User: Which surface does this minibinder cover on the EthD domain-containing protein from Mesorhizobium sp.?

Target sequence: MAAKAGLKIDEFAERWRQHAELTLKPEKGLGRHHHNLIIDRTQKGIVFQRGQLEFDGIAQMWFDDLNQMRRAFPSHEPSLATDRASFVSDVTTLTTVPNPVITCRTGGSVVKRMSTIRRRPEMSQERFQREWFETHAYLVRRMPGVLGYTQNLVIDRSTAQGGASADEVPIDGVVEFIFRDAAAIEAAFTSDSGLTTMAHAKEFISEISTSIVEVTEFPLGIHRSS

Starting binder: SFQLKIKVLEFSPSAGESAERVRNARGGLPLDERLRRFIESLRGFFGVMAPRMSDEDREKVRRLLRILNSPDNSEFVDYVEFLASLS

This is the structural model for those sequences.
Amino acid sequence: MAAKAGLKIDEFAERWRQHAELTLKPEKGLGRHHHNLIIDRTQKGIVFQRGQLEFDGIAQMWFDDLNQMRRAFPSHEPSLATDRASFVSDVTTLTTVPNPVITCRTGGSVVKRMSTIRRRPEMSQERFQREWFETHAYLVRRMPGVLGYTQNLVIDRSTAQGGASADEVPIDGVVEFIFRDAAAIEAAFTSDSGLTTMAHAKEFISEISTSIVEVTEFPLGIHRSS
Amino acid sequence: SFQLKIKVLEFSPSAGESAERVRNARGGLPLDERLRRFIESLRGFFGVMAPRMSDEDREKVRRLLRILNSPDNSEFVDYVEFLASLS
């Protein structure tokens, strides 16, 4: 999420946080909501060109099914849409289906790395999904130090101008990695299995934009009266 | 019981070239083409996931895909209108 023109990044982050608190609807099932603020764009272990779209943060919302998404999605509330427009000018939305390959079971401090990926232009959607979900998932399971790995397949794209094509929003998937720390990231991607995994990525991916993110989880506990 | 989990990701392009690219997007992908691509992507995803499902869960997925592919189903109509509202 990037600031509306004229807003400082700190002011954007604060308004973004306040907006998220307004969108929380536990009674409708929308209780889990993350903000992922991009704090480091270094492409460590990634030998791809970055993608064409750059952004400052990614809001992330979980829904149990399509019906819950329809009921609980914030854009159904006119006042919430108006509030968002006051600090964000251009929103791109990706509807995804997650494939959790490795679920993080550890407590304590972790580092989250998010990547956007674009399929190779000659590759069919079907072939891309098989390479990613079958072969690539297997290879990632062999990498050392991976505490979490989720593949999010993009199934719909929209902008302020309406439904968007993959040429207009060139993101076919969003990857989430969880590691203990930055040293674990380096160790994973310099390992033999990490090198094999990246070599396979070149067979079906044309662009990867990777970033370390700072996660803010909602709710923040604001609903307790004291 | 099987549920199709959904994760929505929202972002805004950074100022400059990225923001200009998004503003200059044509948009307005016809709703029928948008829906066809949506169903095609889901069908692909379920094809990859099918070996990990029970026979019961596979049947639930087949019912879901029939519902999404039926233009006179009220849930389908509501979902199509919801997708359009994200425009």

Reply: It lies along the target's strands, pairing backbones through its own first strand, while its helices and loops reach the surrounding helices and loops. All structures and binding effects here are predictions, not measurements.

User: Binder loop residue G27 hydrogen-bonds through its backbone to target E168. What does G27S do to binding?

Reply: Nothing notable; predicted binding holds steady. Serine loses that bond and only grazes target Q161, G163 and E168, so the bond seems dispensable. The parent sequence keeps glycine.

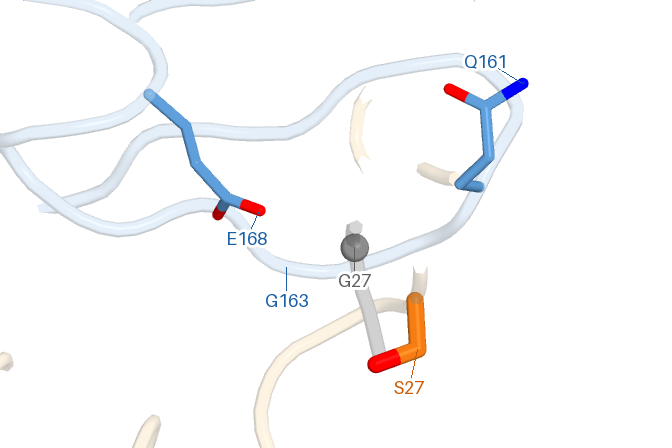
G27S near target Q161, G163 and E168, with the old side chain gray, the new one orange and target residues blue. Throughout, dashed lines are the polar contacts of just the one model drawn; only those that persist from model to model count as bonds in the text.

User: Binder L4 rests on target L66 and V97, and F82 on target M69, R70 and F73. What's the outcome of L4Q with F82Y?

Reply: A large predicted reduction, with no reliable pose. Both swaps put polar groups against mostly oily surfaces, but either could be responsible. Neither is kept.

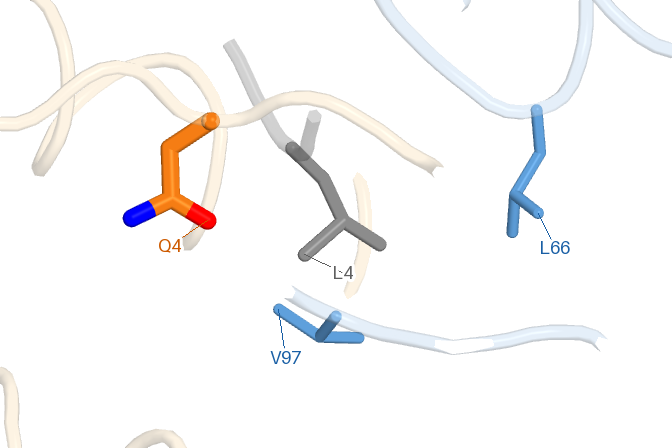
L4Q beside target L66 and V97.

User: Binder loop residue S87 touches target G162. Is S87I bad news for binding?

Reply: No, it's predicted to be neutral. Isoleucine finds no lasting contact, suggesting this chain end contributes little. Serine stays.

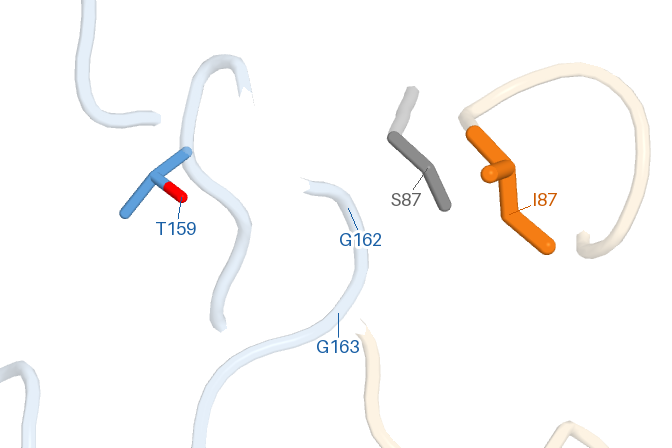
S87I near target T159, G162 and G163.

User: Binder strand residue K7 contacts target W62, T96, P98 and N152 and forms a salt bridge with E176. What does K7R do?

Reply: Predicted binding barely moves. Arginine preserves the salt bridge and backbone pairing, probably the essentials, but loses target N152 and approaches the like-charged R32. Lysine stays.

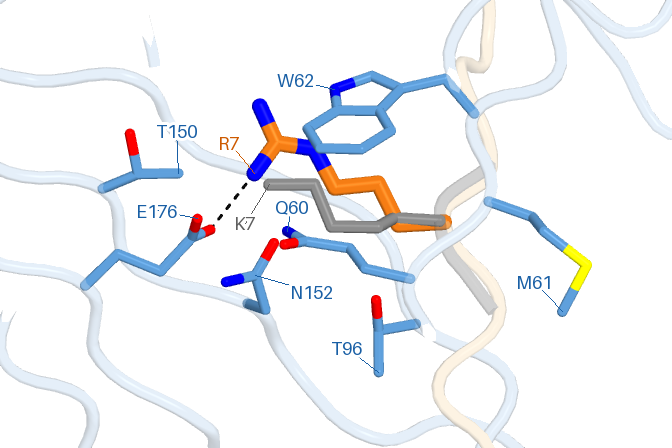
K7R among target Q60, W62, T96, N152 and E176.

User: Binder L4 meets target L66 and V97, while V8 pairs with target M61 and touches F63, M69 and F73. What's the outcome of L4F with V8I?

Reply: A predicted improvement. F4 lies against target V97, and I8 keeps valine's contacts while adding T95. Larger hydrophobic side chains may fill the space better, though the credit is shared. Both enter the parent sequence.

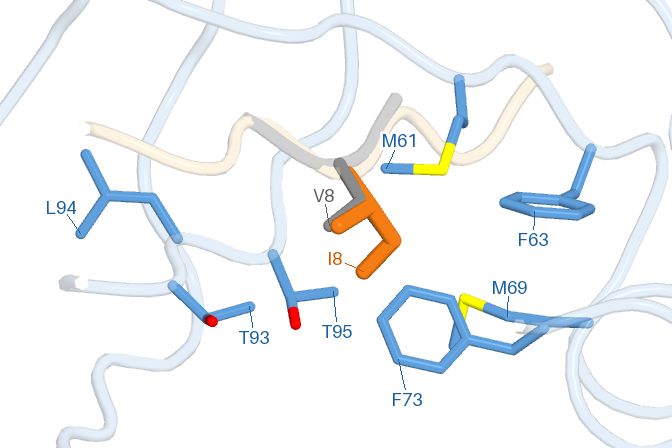
V8I among target M61, F63, M69, F73 and T95.

User: Binder F38, in the second helix, leans on target I155 and D156. Is F38K bad news?

Reply: Yes, predicted binding suffers badly, and no pose is trustworthy. Lysine might seem to suit target D156, but covering the oily I155, or supporting the binder's fold, probably matters more. Phenylalanine stays.

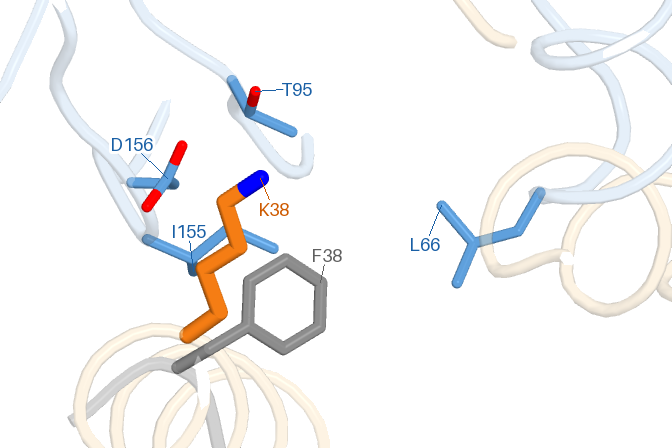
F38K, overlaid on the parent's pose, near target L66, T95, I155 and D156.

User: Binder F4 sits against target V97. What does F4I do?

Reply: It weakens predicted binding. Isoleucine leaves target V97 and merely brushes D64. Leucine and phenylalanine both reach V97, so branching next to the backbone may be the wrong shape here. F4 remains.

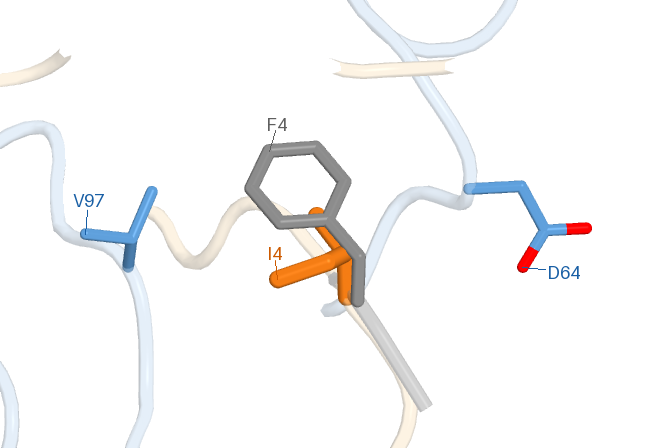
F4I near target D64 and V97.

User: Binder R34, in the second helix, forms a salt bridge with target D156 and touches G163. What's the outcome of R34E?

Reply: A steep predicted drop, leaving no dependable pose. Reversing the charge likely turns attraction to target D156 into repulsion. Arginine stays.

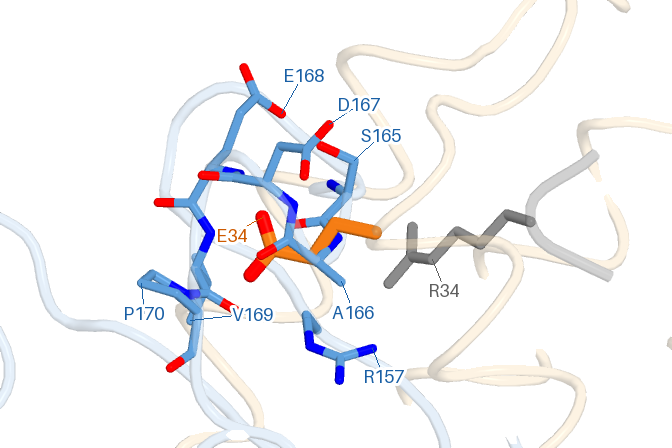
R34E, overlaid on the parent's pose, near target R157 and S165 through P170.

User: Binder L42 only skims target V97 and I155. Is L42Y bad news?

Reply: Yes, predicted binding falls sharply, although tyrosine settles against target V97. The contacts don't explain this; the bulky ring may disturb the binder's own packing. Leucine stays.

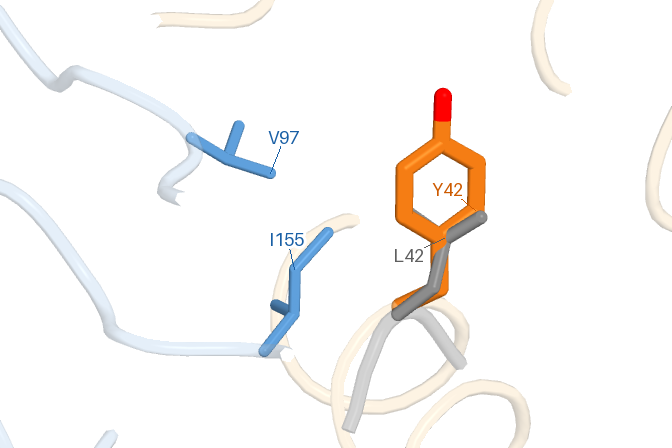
L42Y beside target V97 and I155.

User: Binder F2 touches target P100, and R34 pairs with target D156. What does F2M with R34K do?

Reply: It greatly weakens predicted binding. Methionine hardly reaches target P98 through P100, while lysine keeps the salt bridge and adds hydrogen bonds to target R157 and S158. Losing the ring or arginine's broad charged tip could be the cause. Both swaps are dropped.

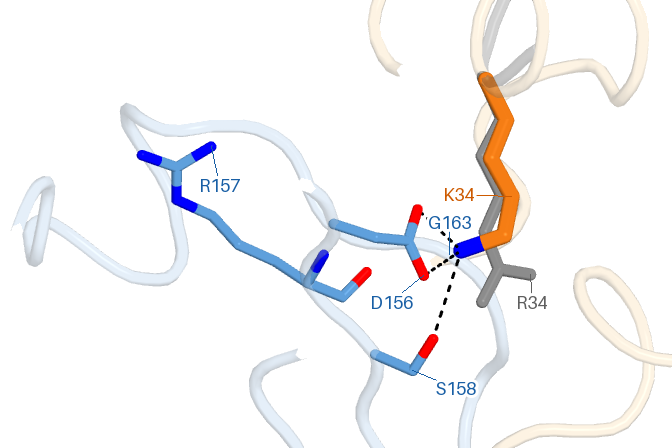
R34K among target D156, R157, S158 and G163.

User: Binder L9 pairs with target L94 and contacts I58, Q60, T96 and V174, while F82 meets target M69 and R70. What's the outcome of L9V with F82M?

Reply: No meaningful predicted shift. Valine retains only the backbone pairing, and methionine lies on target M69 and F73. Either both are tolerated or their effects cancel. The parent sequence is unchanged.

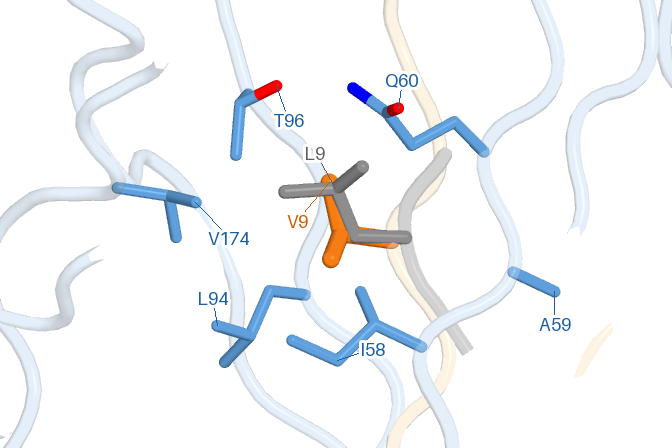
L9V near target I58, Q60, L94, T96 and V174.

User: Binder E75, in the fourth helix, just grazes target N67. Is E75L bad news?

Reply: No, good news: predicted binding rises. Leucine nestles against target L66 and N67, plausibly covering an oily spot that glutamate suits poorly. The binder's modelled strand also slides by two residues, so K5 takes over K7's pairing with target T96, and the gain may not be purely local. L75 joins the parent sequence.

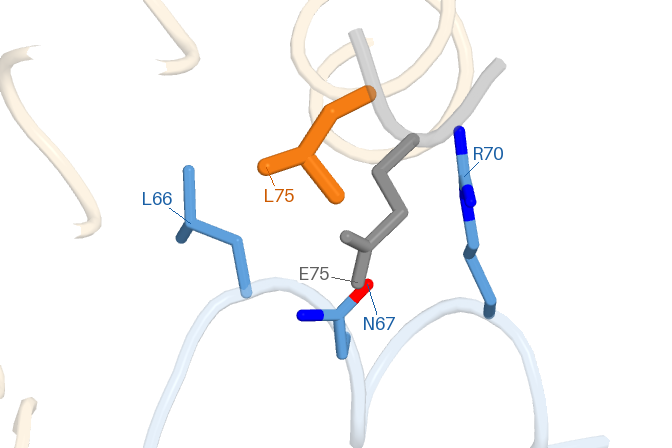
E75L near target L66, N67 and R70, with the old binder overlaid on the new pose.

User: Binder K7 now bonds to target Q60, L94 and E176, while R34 still pairs with target D156. What does K7E with R34F do?

Reply: It severely weakens predicted binding, with no credible pose. Both salt bridges lose their positive partner, and glutamate may repel target E176, but the effects can't be separated. Neither is kept.

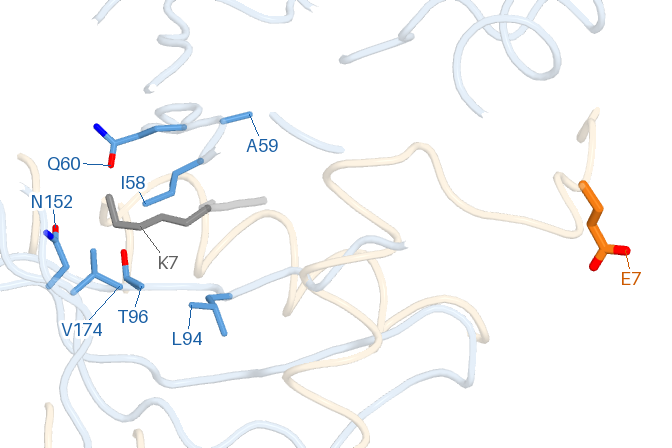
K7E, overlaid on the parent's pose, near target Q60, L94, T96, N152 and V174.

User: Binder P13 rests on target F87 and S89, and K60 hydrogen-bonds to target D64's backbone. What's the outcome of P13A with K60R?

Reply: Little predicted change, though the pose shifts. Alanine, which has the backbone NH that proline lacks, bonds to target S89 and D90, while arginine holds no stable contact. Gains and losses may balance. Neither carries forward.

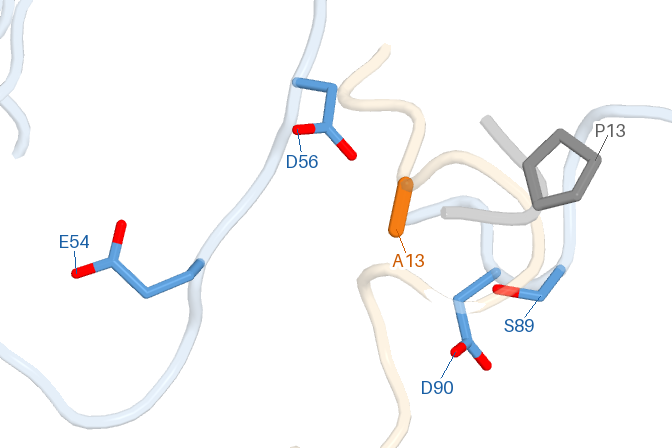
P13A near target E54, D56, S89 and D90, with the old binder overlaid on the new pose.

User: Binder I6 pairs with target M61 and touches F63, M69 and T95, while F82 meets target F63, M69, A72 and P74. Is I6A with F82L bad news?

Reply: Yes, predicted binding suffers heavily. Alanine keeps only the backbone pairing, and leucine reaches just target M69 and R70. Shrinking both probably leaves their shared hydrophobic patch underfilled. Both are discarded.

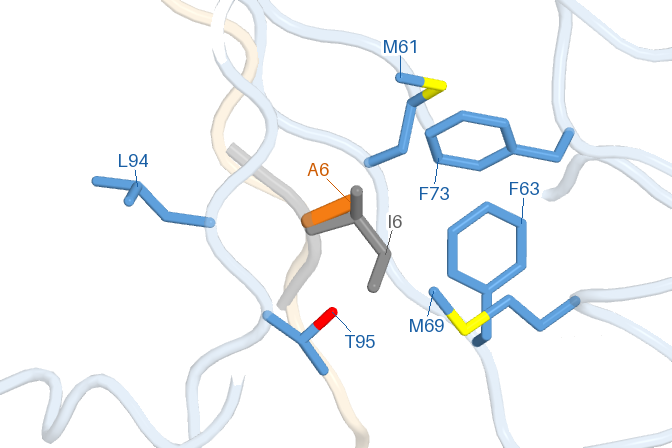
I6A near target M61, F63, M69 and T95.

User: Binder F11 contacts target L53 through F55 and pairs with S89 and D90, while R37 barely reaches target S165. What does F11Y with R37K do?

Reply: Predicted binding stays about level. Tyrosine keeps the pairing and adds a hydrogen bond to target T92 but leaves L53, perhaps an even trade. Lysine only brushes target I155. Neither is adopted.

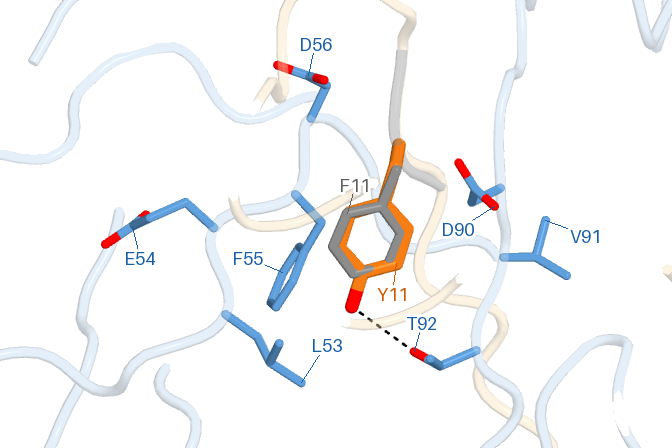
F11Y among target L53, E54, F55, D90 and T92.

User: Which design comes out best, and what does this target want?

Reply: The best carries L4F, V8I and E75L. It is predicted to bind far better than the start, with a confidently modelled interface.

Final binder: SFQFKIKILEFSPSAGESAERVRNARGGLPLDERLRRFIESLRGFFGVMAPRMSDEDREKVRRLLRILNSPDNSLFVDYVEFLASLS

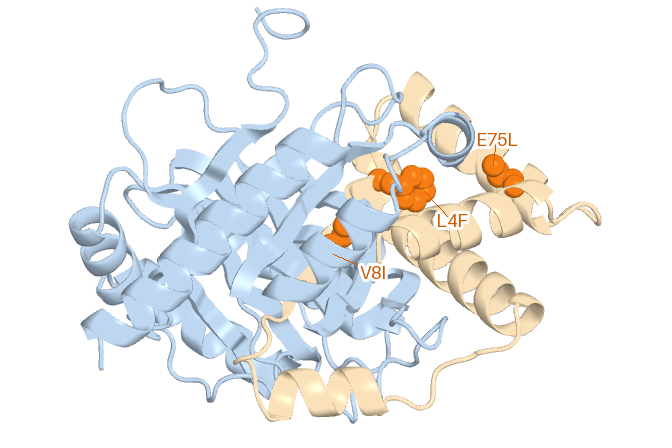
The final complex, with the target pale blue, the binder pale orange and the changed side chains as orange spheres.

The predictions favor a binder strand paired with target backbone on both sides, along A59 to F63 and T92 to T96. They favor hydrophobic side chains along it: phenylalanine at binder position 4 against target L66 and V97, and isoleucine at 6 and 8, though those two are never tested alone. From the helices, they favor binder F38 over target I155, L75 on L66, and a large nonpolar residue at 82 near M69.

Positive charges suit the target's acids, with binder K5 and K7 facing E176 and R34 facing D156. The models argue against an acid at binder position 34, lysine at 38, tyrosine at 42, isoleucine at 4, and shrinking 6 and 82 together. Binder positions 27 and 87 tolerate the swaps tried without predicted gain.